Client: The target is an XRE family transcriptional regulator.

Target sequence: MDKDLAHRNILSRFYQALDDLIAKKIIRGVNTYCRLYGIDRRNLTKQREDLSRSIFDVSWLVPLVSVYNISATWLLTGTGEMYT

Starting nanobody, numbered sequentially like the target: EVQLVESGGGLVQPGGSLRLSCAASGFTFSTYGMSWVRQAPGKGLEWVSYIYAFGGNANYADSVKGRFTISRDNSKNTLYLQMNSLRAEDTASYYCARLDYWDDDIRVWGQGTLVTVSS

Predicted structure:
């Protein structure tokens, strides 16, 4: 498996899930997610601007799964549905 | 500097078509979801459509479903809205926005392009 491609694909799905939560008005915006879950908003933005960067913290994924019913399988592998 | 510039608006008869474009710069367009919103004269903002960055389905307000098609070309940093079977109630200023436009720190909106549907 190409580790760089797997890294970028997981991040792509992370940001897609964030955008979906905002589009559905489940969260107000990226700043809200960062404030609620202790994420440095600037780092989240920098990682989005270049998915190949290694600023990402795996803990950023946890609230999507534990709070917002995003599928861990979909986040990690892209298979199945985005929501459980 | 983040910039979104809408174009393609104009005067069109009911039943006609228009294609709006939104040129993006100053950010990595390919990693952001994008949307179109509109504001009719004297009204509030109405969400029209959104499209995900990474190949998800496009979504439409019920009022435009079947008539409008959102699309994007990441190689040109451009978002599109194809509007068919236009009606008088589609008259509005149309704005291109990133899906994260509700972010407290940054609101990313274009200047808008006016669409007038009138016989």
């Amino acid at each position: 498996m190409d580790k760089d491609l797997a890294h970028r694909n997981i991040l792509s799905r992370f940001y897609q899930a964030l955008d979906d939560l905002i589009a559905k008005k489940i969260i107000r915006g990226v700043n809200t997610y960062c404030r609620l879950y202790g994420i440095d908003r600037r780092n989240l933005t920098k990682q989005r601007e270049d998915l190949s960067r290694s600023i990402f913290d795996v803990s950023w994924l946890v609230p999507l799964v534990s709070v917002y019913n995003i599928s861990a399988t979909w986040l990690l592998t892209g298979t199945g549905e985005m929501y459980t | 500097e983040v910039q979104l510039v809408e174009s393609g608006g104009g005067l069109v008869q009911p039943g006609g078509s228009l294609r709006l474009s939104c040129a993006a710069s100053g950010f990595t367009f390919s990693t952001y979801g994008m949307s179109w919103v509109r504001q009719a004269p004297g009204k509030g903002l109405e969400w029209v459509s959104y499209i995900y960055a990474f190949g998800g389905n496009a979504n439409y307000a019920d009022s435009v479903k079947g008539r409008f098609t959102i699309s994007r070309d990441n190689s040109k940093n451009t978002l599109y809205l194809q509007m068919n079977s236009l009606r008088a109630e589609d008259t509005a200023s149309y704005y291109c926005a990133r899906l994260d436009y509700w972010d407290d720190d940054i609101r990313v909106w274009g200047q808008g392009t006016l669409v007038t549907v009138s016989s």

Consultant: The structures and binding effects described here are all computed predictions, not measurements.

Client: My colleague thinks the binder variant with F27N and I106Y binds more poorly than the starting design. Is that true?

Consultant: Yes, predicted binding is far weaker, so the starting design remains the incumbent, our best so far. Binder F27, in CDR1, only grazes target E49, and binder I106, in CDR3, has no lasting contact. The variant yields no reliable pose, and those sparse contacts don't explain the loss.

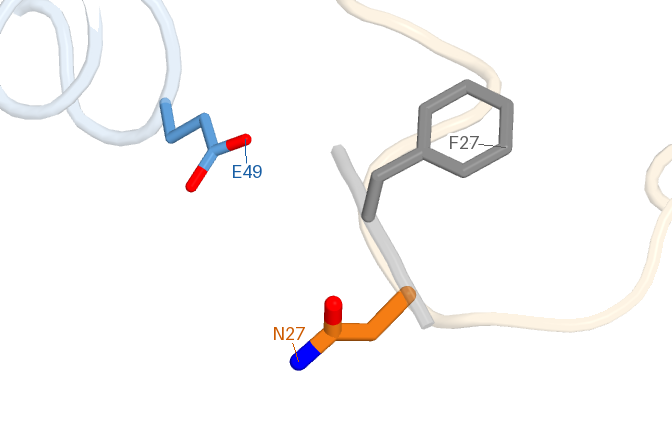
F27N is shown near target E49, with the old side chain gray, the new one orange and the target blue. In every panel, a dashed line is a polar contact in that particular model; the discussion ignores those that don't recur across predictions.

Client: Does binding rise after Y32W?

Consultant: No, it is predicted to fall. Binder Y32, in CDR1, rests against target R48 and E49 and hydrogen-bonds to E49. Tryptophan's larger ring may fit this stretch of helix less well, though the variant's placement is too uncertain to show that.

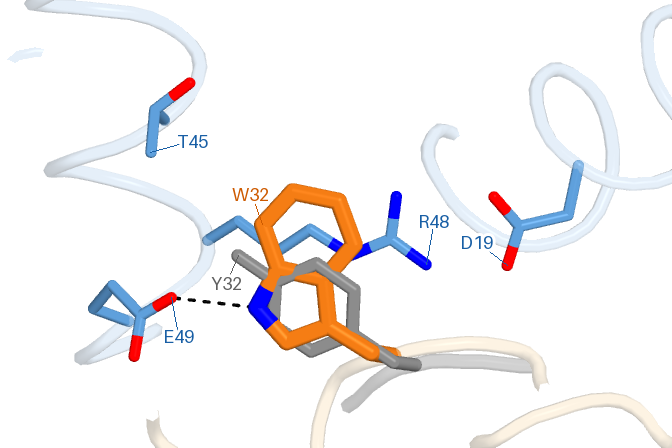
Y32W is shown with target D19, T45, R48 and E49.

Client: Is T31Q bad news for binding?

Consultant: Yes, very bad news in the predictions. Binder T31, in CDR1, makes backbone-mediated hydrogen bonds with target R48 and sits against target L51. The variant has no trustworthy pose, but a long, flexible glutamine may suit such close quarters less than a compact threonine.

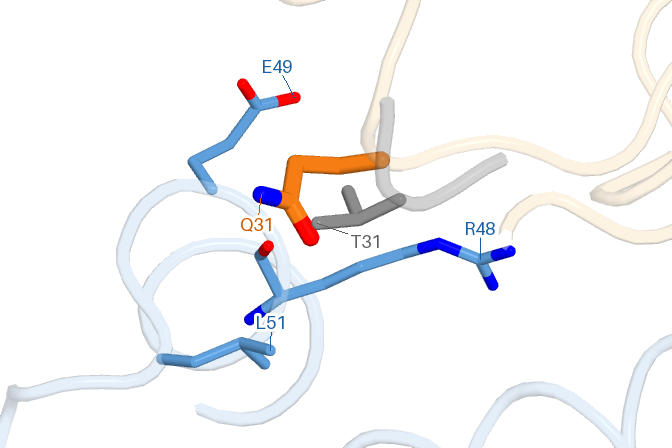
T31Q is shown with target R48, E49 and L51.

Client: Does the Y52L variant bind more poorly than the incumbent, as my colleague suspects?

Consultant: No, it is predicted to bind far more strongly and becomes the incumbent. Binder Y52, in CDR2, lies against target Q16 and D20 and hydrogen-bonds to D20. Leucine gives up that bond but keeps the packing and extends it to target D19. Binder Y50 now hydrogen-bonds to D20, while binder D103 gains packing and a hydrogen bond to the backbone of target G29. The smaller side chain plausibly lets the binder settle better against the helix.

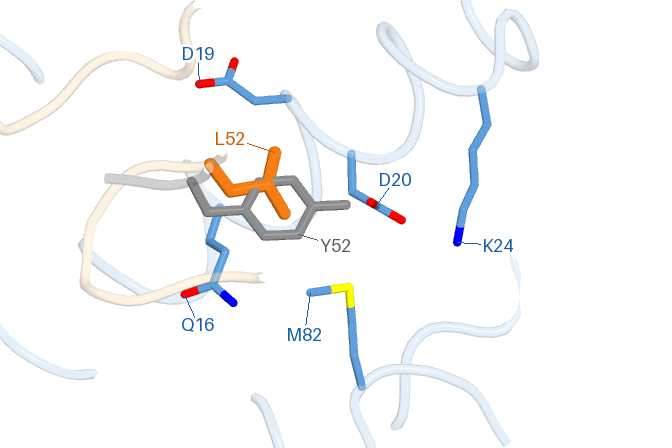
Y52L is shown with target Q16, D19, D20, K24 and M82.

Client: Determine whether binding rises after L52R.

Consultant: No, computed binding falls steeply. Leucine's packing against target Q16, D19 and D20 gives way to a salt bridge with D20, but the arginine also comes close to positively charged target K24. Repulsion and lost packing probably outweigh the new bridge.

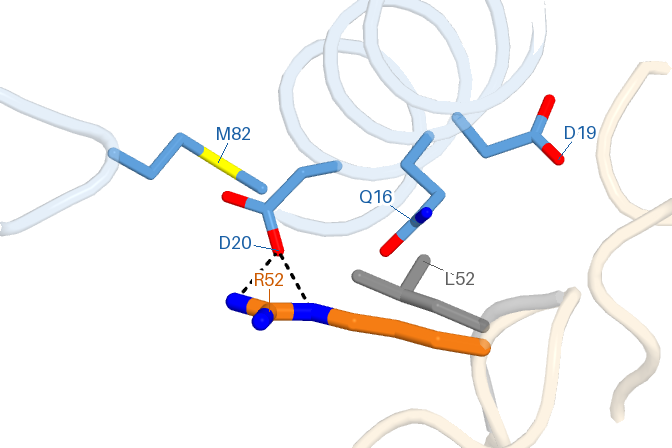
L52R is shown with target Q16, D19, D20 and M82.

Client: Are Y32K and D103I together bad news?

Consultant: Yes, expected binding is far weaker. Lysine removes the ring that meets target R48 and E49. In the incumbent, binder D103, in CDR3, nestles against target R28, G29 and N31 and hydrogen-bonds with G29, N31 and T32. Isoleucine's side chain cannot form such bonds. No dependable pose emerges, and either swap could be responsible.

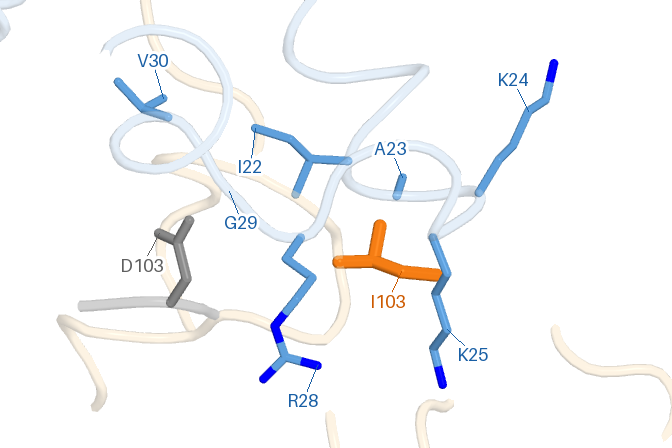
D103I is shown on the earlier design's pose, near target residues including R28, G29 and V30.

Client: My colleague thinks T28K with F54E binds more poorly than the incumbent. Do you agree?

Consultant: Yes, the predicted loss is large. Binder T28, in CDR1, holds target E49 through packing and hydrogen bonds, and binder F54, in CDR2, rests on target S12 and L51. Neither replacement keeps a stable contact. The binder also moves, and its D103 loses contacts with target R28 and G29. The two swaps' effects can't be separated.

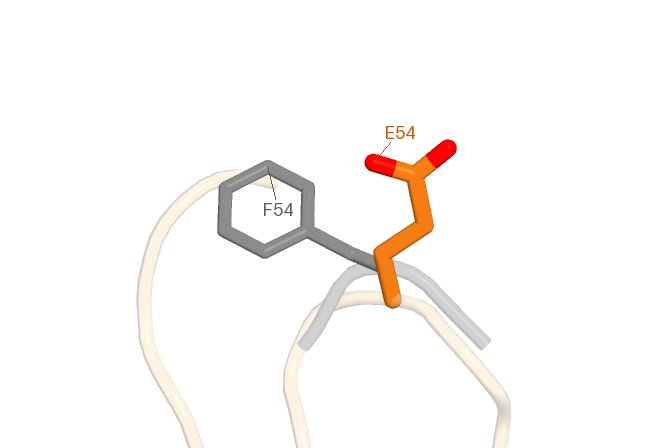
F54E is shown with the old binder overlaid on the new pose and no target residue close enough to draw.

Client: Does binding rise after Y32E and F54E?

Consultant: No, it drops sharply in the predictions, with no convincing pose. Both swaps trade an aromatic packing surface for a negative charge. One glutamate might repel target E49, and the other would be a poor partner for hydrophobic target L51, but both explanations are inferences.

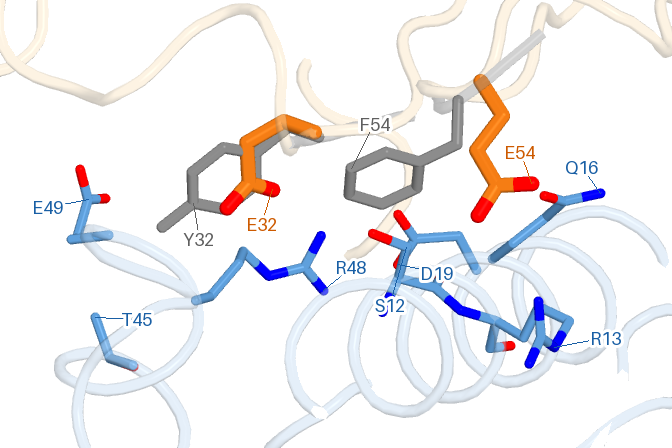
Y32E and F54E are shown on the earlier design's pose, near target residues including S12, Q16, R48 and E49.

Client: Is combining F27H and F54H bad news for binding?

Consultant: Yes, modelled binding is weaker. Binder H27 just brushes target E49, as phenylalanine does. Binder H54 only skims target S12 and Q16, whereas F54 packs against S12 and L51, and binder L52 loses its contact with Q16. This suggests the smaller, more polar ring at 54 is the problem, though neither swap is isolated.

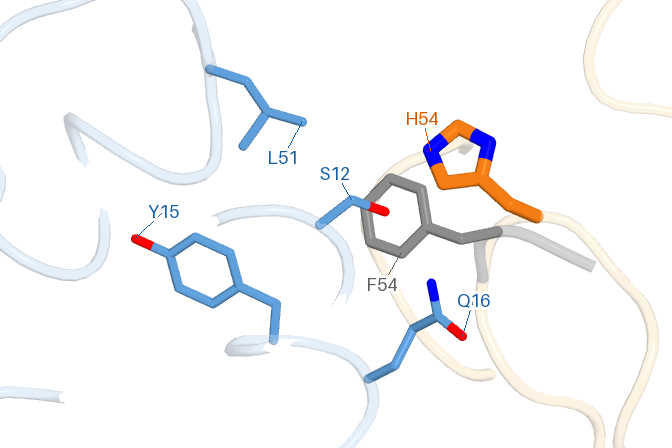
F54H is shown with target S12, Y15, Q16 and L51.

Client: With L52 now in the binder, does Y32W weaken binding, as my colleague believes?

Consultant: Yes, predicted binding is weaker in this background too. Tryptophan keeps the packing against target R48 and a hydrogen bond to target E49, but no longer packs against E49. Binder T31 loses target L51, and binder D104 loses a salt bridge to target R41. The extra bulk seems to disturb the fit beyond its own site.

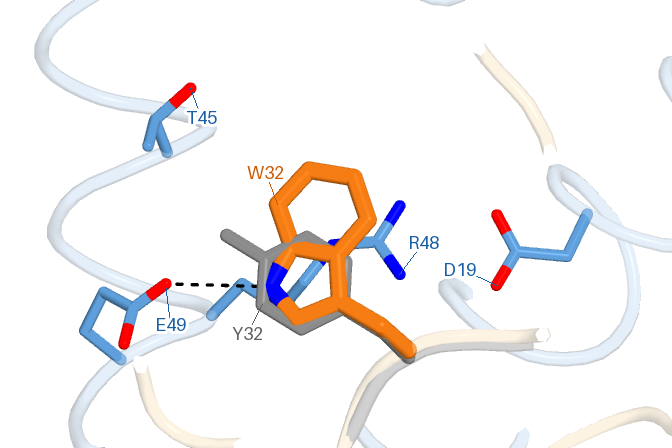
Y32W is shown among target D19, T45, R48 and E49.

Client: Tell me whether binding rises after G33E.

Consultant: No, it is predicted to fall a long way. Binder G33, in CDR1, hydrogen-bonds through its backbone to target D19. The variant can't be placed with confidence, but glutamate would likely add both crowding and a like charge beside that aspartate.

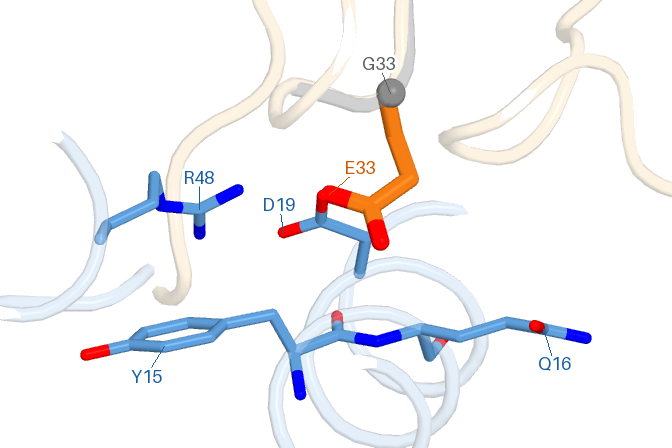
G33E is shown on the earlier design's pose with target Y15, Q16, D19 and R48.

Client: Is G33S bad news for binding?

Consultant: Yes, computed binding is far weaker. Serine loses the backbone bond and makes only glancing contact with target D19 and R48. The binder shifts: its F54 gains target Y15 and R48, and its Y101 forms a backbone bond with target V30, but its T28 loses packing and backbone-mediated bonds with target E49. Since even a small, neutral side chain fares badly, the position probably needs glycine's size or backbone freedom.

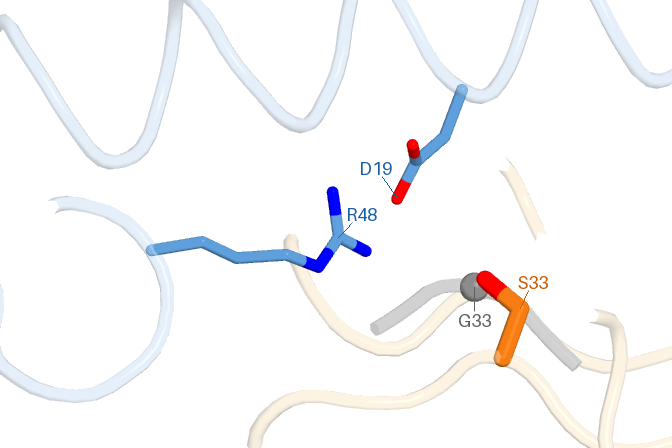
G33S is shown with target D19 and R48.

Client: My colleague expects the G55D variant to bind more poorly than the incumbent. What is your view?

Consultant: It is predicted to bind more strongly, so the incumbent now carries Y52L and G55D. Neither glycine nor aspartate at this CDR2 position makes a persistent contact with the target, so the contacts leave the gain unexplained.

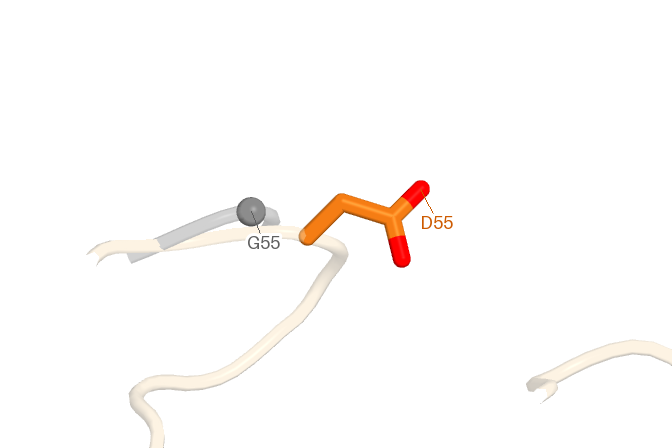
G55D is shown with no target residue close enough to draw.

Client: Does binding rise after A53G and I106D?

Consultant: Yes, predicted binding rises, and both swaps join the incumbent. Binder position 53, in CDR2, keeps its backbone hydrogen bond to target Q16, while position 106 has no stable contact before or after. Binder W102 gains packing against target R28, and binder T31 loses packing against target R48. The loops may adjust subtly, but neither swap can be credited alone.

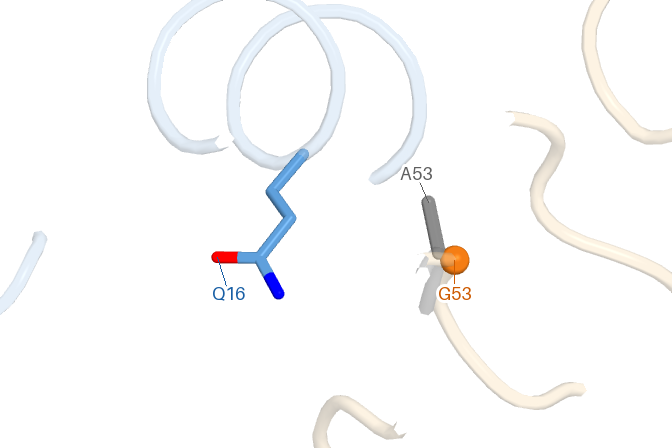
A53G is shown with target Q16.

Client: Is L52Y, which restores the tyrosine, bad news?

Consultant: Yes, expected binding is far weaker. The incumbent's leucine lies against target D19 and D20. Tyrosine packs against target Q16, D20 and M82 and regains its D20 hydrogen bond, but loses D19. Binder F54 picks up target Y15, while binder W102 loses target R28. As with arginine, an added polar bond seems to matter less than leucine's fit.

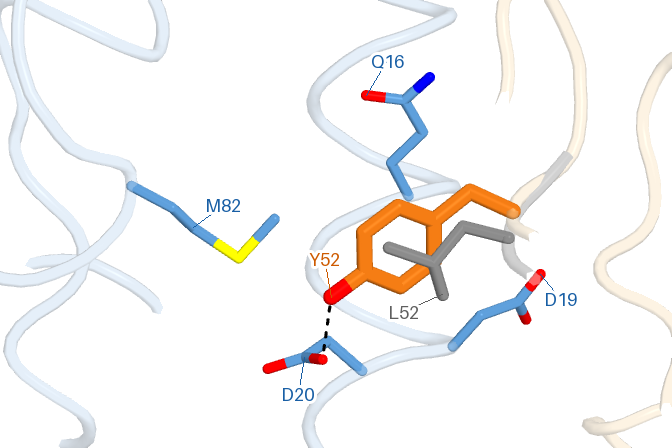
L52Y is shown with target Q16, D19, D20 and M82.

Client: Is it true, as my colleague thinks, that Y32F with D100S binds more poorly than the incumbent?

Consultant: Yes, the predictions agree. Lacking the hydroxyl, binder F32 keeps target R48 but loses its bond and packing with target E49. In CDR3, binder D100 rests on target V30, whereas serine hydrogen-bonds to R48. Binder T28 also loses bonds to E49, and binder W102 leaves target R28. The looser hold on E49 is a plausible cause, though D100S may contribute.

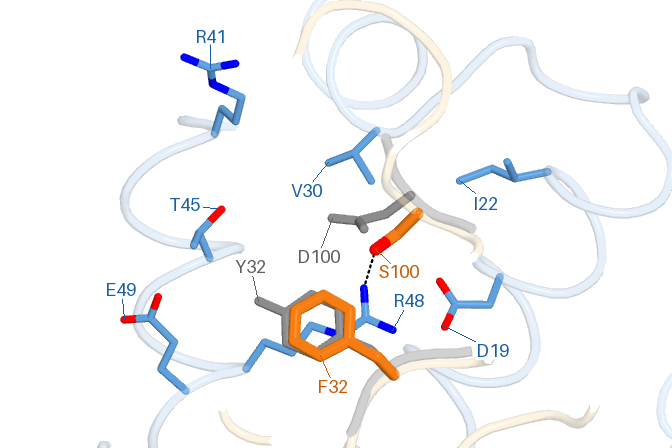
D100S and Y32F are shown near target residues including V30, R48 and E49.

Client: Determine whether binding rises after Y32L and W102G.

Consultant: No, modelled binding falls heavily. Leucine retains target R48 but not E49. In CDR3, glycine replaces tryptophan's packing against target R28 with faint contacts around that loop. The binder repositions, its Y101 reaching target I22 and its D103 backbone bonding to R28, while its T28 and T31 lose hydrogen bonds to target E49 and R48, respectively. Losing either ring could be to blame.

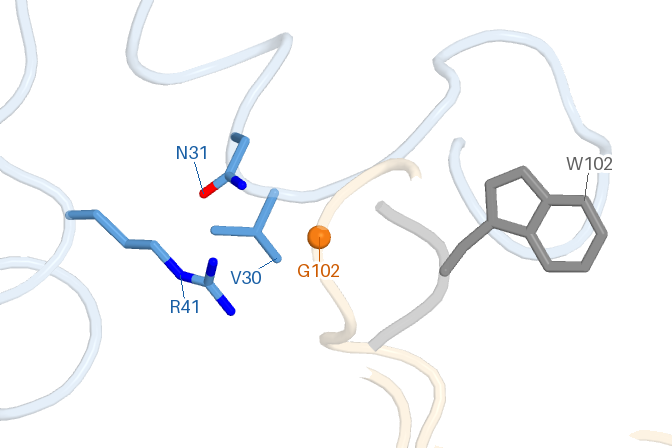
W102G is shown with target V30, N31 and R41, with the old binder overlaid on the new pose.

Client: Which design is best overall?

Consultant: The incumbent carrying Y52L, A53G, G55D and I106D. It is predicted to bind far better than the starting design, with a confidently modelled interface.

Final sequence: EVQLVESGGGLVQPGGSLRLSCAASGFTFSTYGMSWVRQAPGKGLEWVSYILGFDGNANYADSVKGRFTISRDNSKNTLYLQMNSLRAEDTASYYCARLDYWDDDDRVWGQGTLVTVSS

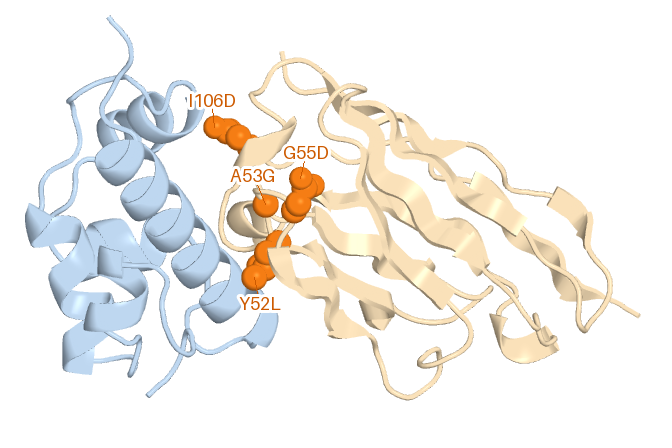
The final complex is shown with the target pale blue, the binder pale orange and the side chains that differ from the start as orange spheres.

Client: What does this target want from a binder?

Consultant: In CDR1, the predictions favor compact threonines at 28 and 31 and tyrosine at 32, together engaging target R48, E49 and L51. They also favor glycine at 33, whose backbone bonds to target D19.

In CDR2, they favor a medium-sized hydrophobic leucine at 52 against target D19 and D20, with binder Y50 supplying the hydrogen bond to D20. Phenylalanine at 54 provides a nonpolar ring against target S12, Q16 and L51. G55D helps without an evident contact, and A53G and I106D are supported only as a pair.

In the modelled CDR3, binder W102 leans on target R28, binder D103 hydrogen-bonds to target G29, N31 and T32, and binder D104 forms a salt bridge with target R41. That ring and those acidic side chains look worth keeping, though no single swap tests them.

The predictions argue against adding a side chain at binder position 33, placing glutamine at 31 or tryptophan at 32, and using tyrosine or arginine at 52. Paired swaps also caution against other replacements at 32 and polar ones at 27 or 54. Overall, they favor a close fit over an extra hydrogen bond or salt bridge that disturbs it.